# Mutating a nanobody against arsenate reductase

The target is arsenate reductase: MSVSVYGIPNCDTVRKARNWLTQNNITHSFCDIRKEPLSQELLAGWLATAGSDVLLNKRSSTWRQLSPAEQQTTATADVIRLLQTYPILLKRPVLVAADSLLVGFNQQQWQQQLEVSE

The starting nanobody, numbered sequentially along its chain, is: EVQLVESGGGLVQPGGSLRLSCAASGFTLRYTAMSWVRQAPGKGLEWIGRIDPYGTTTYNPSLESLVTISRDNSKNTLYLQMNSLRAEDTATYYCARGRAARPSYSVSDLKYWGQGTTVTVSS

Predicted structure:
Amino acid sequence: MSVSVYGIPNCDTVRKARNWLTQNNITHSFCDIRKEPLSQELLAGWLATAGSDVLLNKRSSTWRQLSPAEQQTTATADVIRLLQTYPILLKRPVLVAADSLLVGFNQQQWQQQLEVSE
Amino acid sequence: EVQLVESGGGLVQPGGSLRLSCAASGFTLRYTAMSWVRQAPGKGLEWIGRIDPYGTTTYNPSLESLVTISRDNSKNTLYLQMNSLRAEDTATYYCARGRAARPSYSVSDLKYWGQGTTVTVSS
């Protein structure tokens, strides 16, 4: 299995992404981020690739409840700790493939990044 | 639409250095592995190397000491730095990407190509 989707199963964007993958015959595995903790190594790679501004779900009520200091955190180790402590803060879904990393479902973007029309 | 545009080619003296650029549009470069390939006049395509979304580079072992692949994600641009150039490095240089769900480690894995930029190494 070369494609993995990380998220929460009853999230609208995750369901849309998984339906789109199925409709395009892209087999994937699903990882529920509330049931299986994300490793430091995995999160570090995602942060290095996408950055905290992309990976953090700042529209979450959990984000709004963080202290101003926590909201201003930019150090990689601190962002990893936040995401491990509050998995809901991860922008969902995250797609991991052999040659790609995608964060958040956008059909046009996913069509262009994956094996969809020119 | 996916577009790749190479630039920075030209005439360079033996022993010289050159940095090629590949401007990407229609997709976000940092989320997808990218490759460089070259074709010397009258020869087949030669895979140079790749950079994956995590920044890990893999090179053709015969070219590893000559080249460095990098990118500037804020400019959606891929680079190929070439050093200690020789006459046999005269070629058209292409950037390319494959299908994101599958690995791309050879020319046959690549689907989207730029038009190429020509490098001529001559005194």

All structures and effects described here are computed from models of the binding interface, and none is measured.

1. R97T, in the nanobody's CDR3, gives a far lower predicted affinity than the starting design. R97 hydrogen-bonds to the backbone of target Q112 and Q113, whereas the threonine mutant cannot be placed on the target with confidence. Threonine is probably too short to reach those backbone atoms.

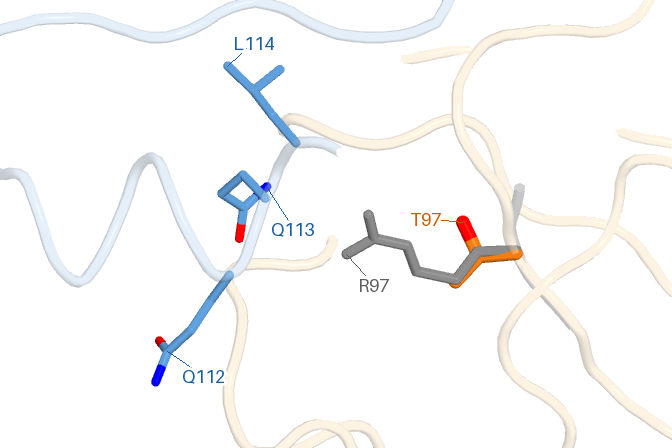
R97T, laid onto the earlier design's pose, with the old side chain in gray, the new one in orange and target Q112, Q113 and L114 in blue. Dashes in these pictures mark polar contacts in a single prediction; the text counts only contacts that most of the models share.

2. R97N is also predicted to be severely damaging, and again no reliable binding arrangement emerges. Asparagine can donate hydrogen bonds, but like threonine it lacks arginine's length and charge. Together the two mutants suggest that polarity alone is not enough here, and R97 stays.

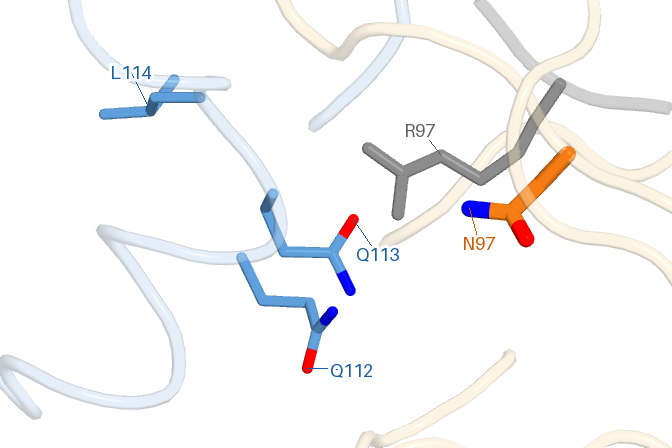
R97N beside target Q112, Q113 and L114.

3. F27I, in CDR1, leaves predicted affinity about the same. F27 only grazes target Q112 and Q113, while the branched isoleucine packs against Q113. Meanwhile, binder T32 trades its hydrogen bond to Q113 for one to the backbone of target D99. The gains and the loss may cancel, and the starting design remains the running best.

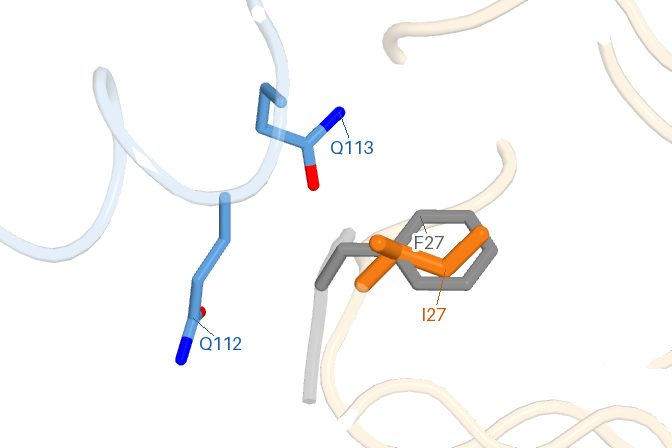
F27I with target Q112 and Q113.

4. Y54R, in CDR2, is predicted to be tolerated, with no real gain. The tyrosine lies against target G45 and W46. Arginine keeps G45, loses W46 and makes a backbone hydrogen bond to target T49, against which binder P53 now packs as well. This looks like an even exchange, and it is not carried forward.

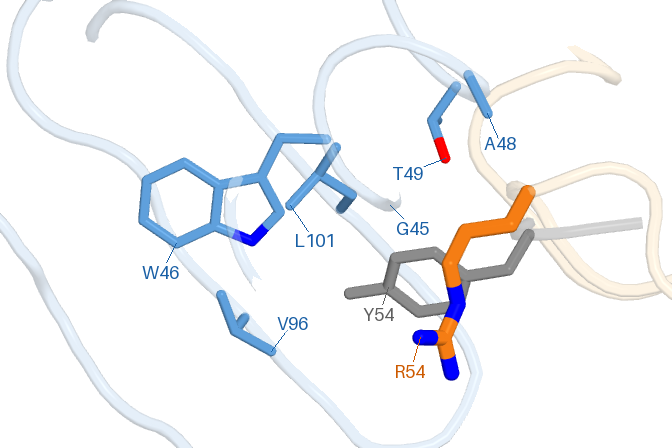
Y54R near target G45, W46, T49 and L101.

5. R30W, in CDR1, makes a poorer predicted binder and is dropped. R30 has only glancing contact with target T49, A50 and V54, so lost contacts hardly explain the result. The bulky indole may be hard to accommodate, although the mutant's placement is too uncertain to show this.

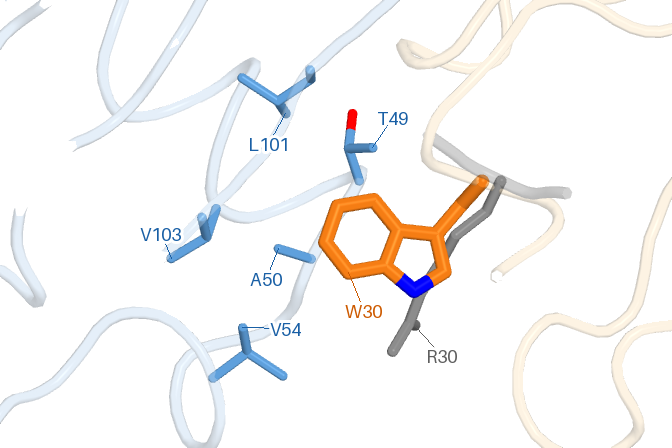
R30W near target T49, A50 and V54.

6. T28P, also in CDR1, is inferior by the score. The backbone of T28 hydrogen-bonds to target Q113, and with proline the complex is no longer confidently modelled. Proline has no backbone NH and restricts the shape of a loop, either of which could disturb that bond. T28 is retained.

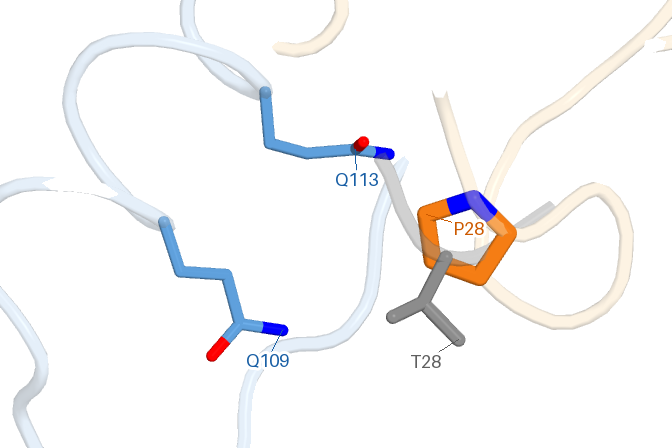
T28P with target Q109 and Q113.

7. A101T, in CDR3, is expected to give a much stronger binder. The alanine merely brushes target V3, A97, A98 and L114, whereas threonine packs against V3. A somewhat larger side chain plausibly fills space on this mostly hydrophobic patch, outweighing the contact that binder Y54 loses with target W46. This mutant becomes the running best.

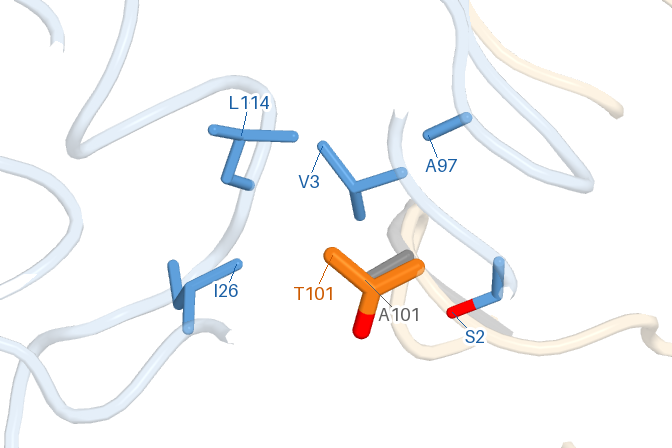
A101T among target V3, I26, A97 and L114.

8. A33N, in CDR1, lowers predicted affinity sharply from the new running best and is discarded. A33 rests against target D99, and their backbones share a hydrogen bond. The asparagine mutant has no dependable pose. Main chains that pair this closely may leave little room for a larger side chain.

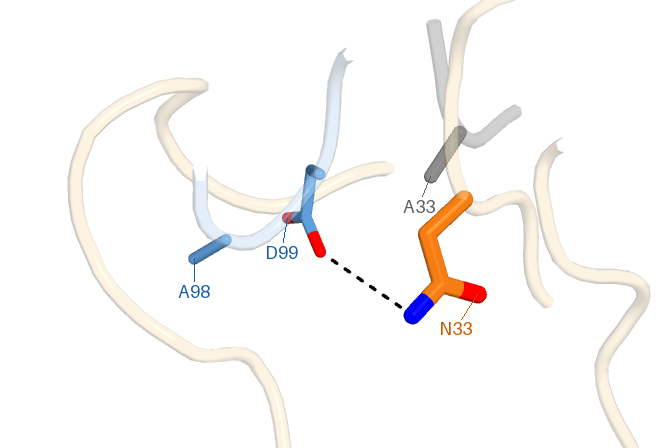
A33N beside target A98 and D99.

9. R99P, in CDR3, is a far poorer predicted binder. Binder R99 packs against target E115 and forms a salt bridge with it, while the mutant's position on the target is left uncertain. Proline both removes the charge and constrains the backbone, and this result cannot separate the two effects. The arginine stays.

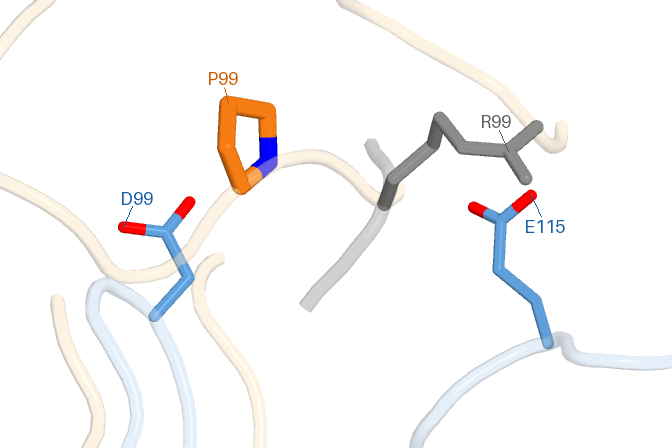
R99P, laid onto the earlier design's pose, with target D99 and E115.

10. P53F, in CDR2, is about level with the running best by the score and is not adopted. Phenylalanine preserves proline's backbone hydrogen bond to target T49 and its packing with D99 and S100, and adds packing with T49 and L101. However, binder P103 loses contact with target A98, so a gain in one loop may be paid for in another.

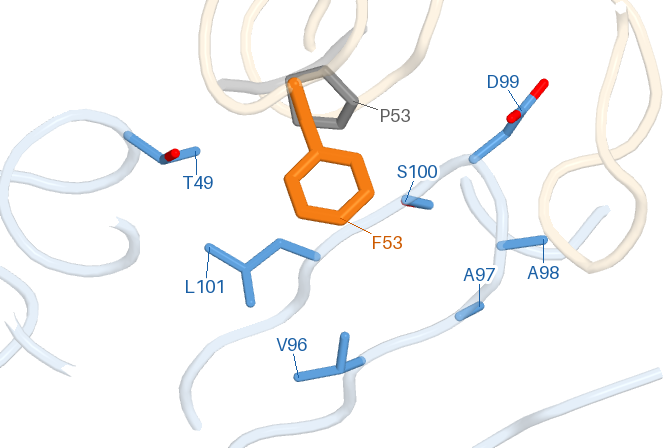
P53F among target T49, D99, S100 and L101.

11. R30T makes little difference to predicted affinity. In the running best, R30 now hydrogen-bonds to the backbone of target T49, a residue that threonine only skims. That bond therefore seems dispensable, which suggests that the earlier cost of tryptophan came from its bulk more than from losing arginine. The running best is unchanged.

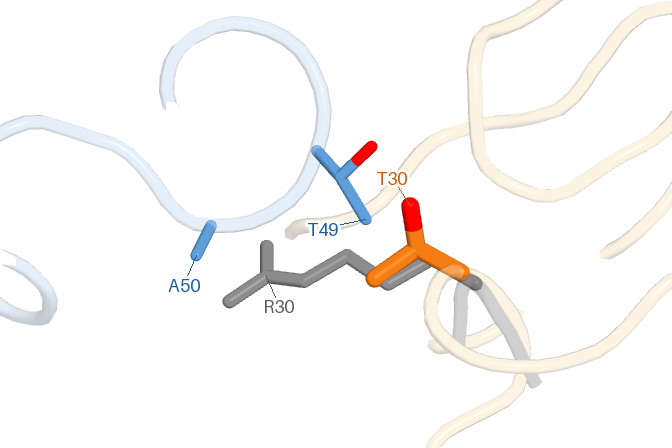
R30T near target T49 and A50.

12. Y31W, in CDR1, is predicted to be advantageous. Tryptophan keeps tyrosine's packing with target T49, A50 and L102 and its main-chain hydrogen bond with L101, and extends the packing to L101, V103 and Q113. Binder A100 also gains a backbone hydrogen bond to target E115. The larger ring probably covers this largely nonpolar surface well enough to offset two lost hydrogen bonds, from position 31 to target S100 and from binder R30 to target T49. Y31W joins A101T in the running best.

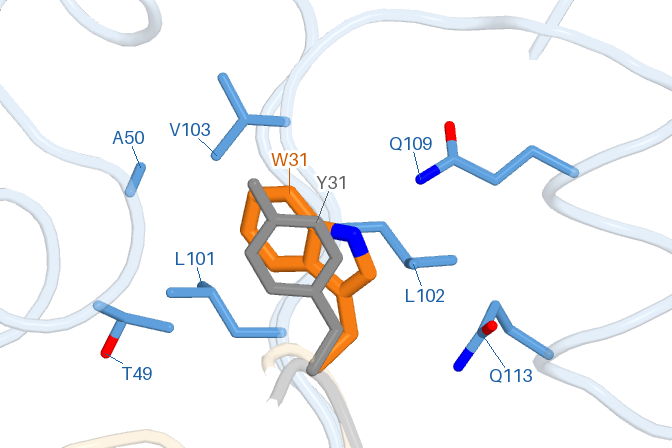
Y31W among target T49, A50, L101, L102, V103 and Q113.

13. T101L is expected to bind about as well as the running best. Leucine packs with target M1 and I26 in place of V3, and binder Y54 regains target W46. Since leucine has no hydroxyl, the earlier gain over alanine more likely reflects added packing than threonine's polarity. T101 is kept.

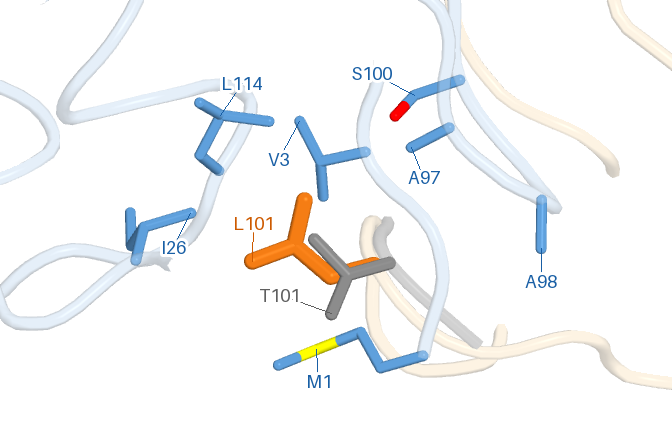
T101L near target M1, V3, I26 and L114.

14. T32K, in CDR1, is far inferior by the score and is rejected. T32 hydrogen-bonds to target Q113. Lysine bonds to that residue's backbone, packs against it and adds a salt bridge with target E115. These contacts do not explain the loss, though confining a long, charged side chain may cost more than they return.

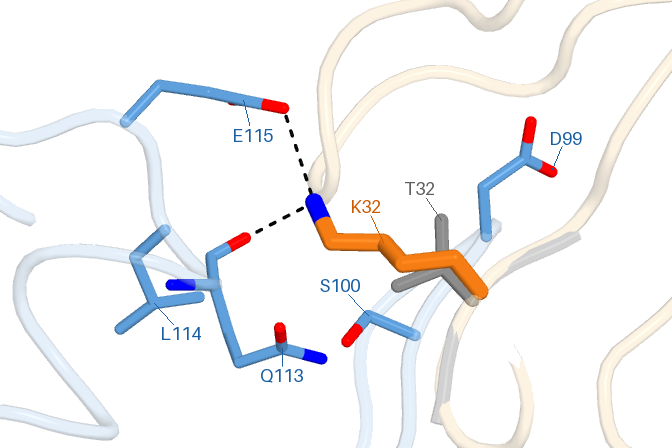
T32K with target D99, Q113, L114 and E115.

15. G26L, in CDR1, is predicted to be neutral. Glycine and leucine alike make only marginal contact with target Q112. The position appears to lie on the rim of the interface, where an added hydrophobic side chain finds little to cover. The mutation is not carried forward.

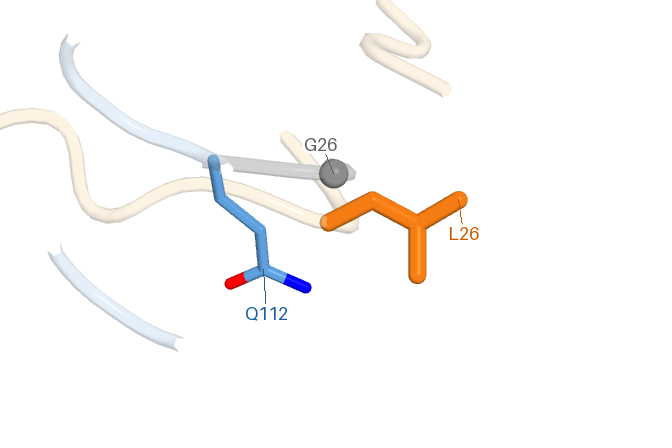
G26L beside target Q112.

16. T28P, now made alongside W31 and T101, gives a much lower predicted affinity. The backbone hydrogen bond to target Q113 disappears, proline scarcely reaches that residue, and binder W31 loses its packing there too. New salt bridges from binder R99 and K111 to target E115, and renewed contact between binder Y54 and target W46, do not compensate. Both proline mutants suggest that CDR1's hold on Q113 matters, and T28 stays.

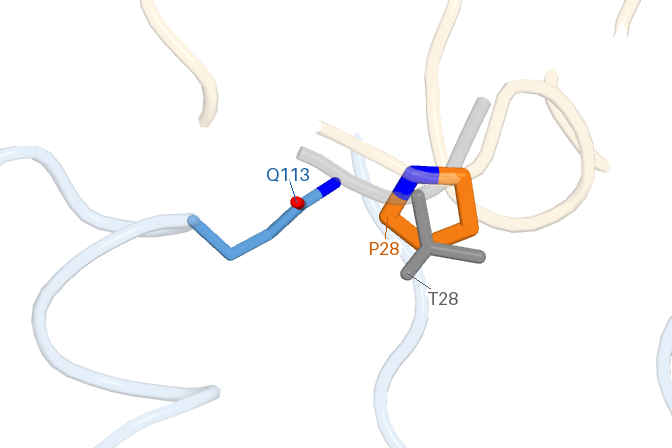
T28P beside target Q113.

17. Y54F is expected to be a weaker binder and is set aside. In the running best, Y54 packs against target G45, while phenylalanine also reaches W46 and L101, so the contacts do not account for the drop. Since arginine was tolerated here in the starting design, the position may prefer a side chain with a polar tip.

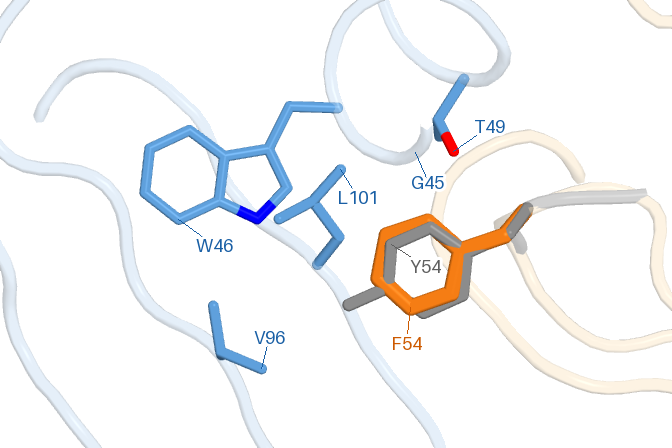
Y54F near target G45, W46 and L101.

18. F27I, this time added to W31 and T101, gives a higher predicted affinity. As before, isoleucine turns faint contact with target Q112 and Q113 into packing against Q113, and binder T32 loses its hydrogen bond there. Binder R30 also regains its bond to the backbone of target T49, although R30T suggested that this bond is worth little. Perhaps I27 fits better now that W31 also lies against Q113. The mutation is kept, showing that a change that is neutral in one background can help in another.

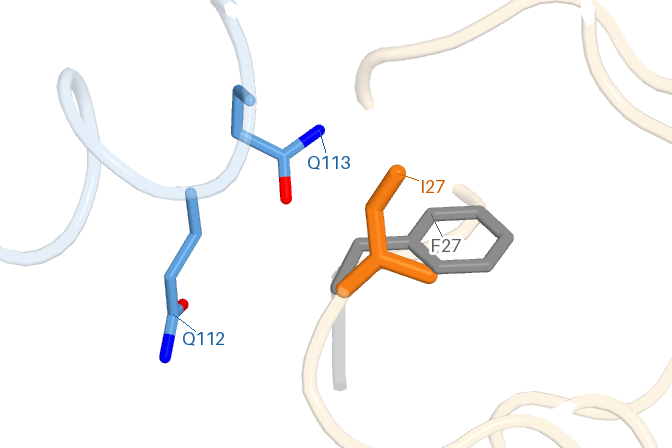
F27I next to target Q112 and Q113.

The best design overall carries F27I, Y31W and A101T. It is a far better predicted binder than the starting nanobody, and its interface is modelled with confidence.

Its sequence is: EVQLVESGGGLVQPGGSLRLSCAASGITLRWTAMSWVRQAPGKGLEWIGRIDPYGTTTYNPSLESLVTISRDNSKNTLYLQMNSLRAEDTATYYCARGRATRPSYSVSDLKYWGQGTTVTVSS

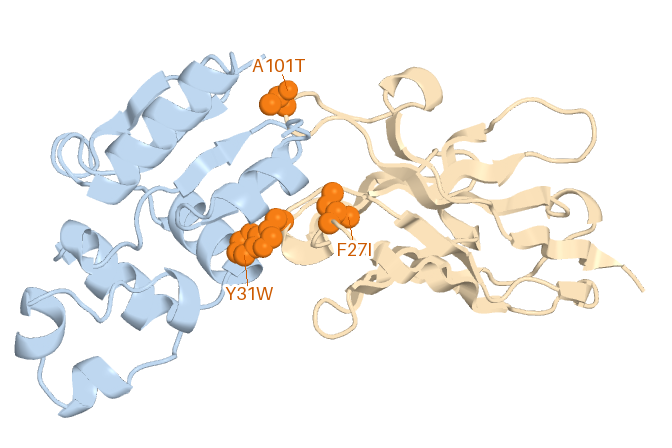
The whole final complex, with the target in pale blue, the binder in pale orange and the side chains from F27I, Y31W and A101T as orange spheres.

For this target, the predictions favor fuller packing at a few binder positions: a large aromatic at 31 against target T49, A50 and L101 to V103, something larger than alanine at 101 near target V3, and, with those in place, isoleucine at 27 against target Q113.

They also favor preserving the polar network around these sites. Target D99 is held by the backbones of binder A33 and A100, by hydrogen bonds from S104 and by a salt bridge from R50, and position 33 appears to need a small side chain. Target Q113 and E115 are engaged by the backbone of binder T28 and by the long, positively charged R97 and R99.

Binder positions 26, 30 and 53 have some latitude, and 54 accepts tyrosine or arginine. The predictions disfavor proline at 28 or 99, short side chains at 97, lysine at 32, asparagine at 33, tryptophan at 30 and phenylalanine at 54, even where such a mutation adds contacts.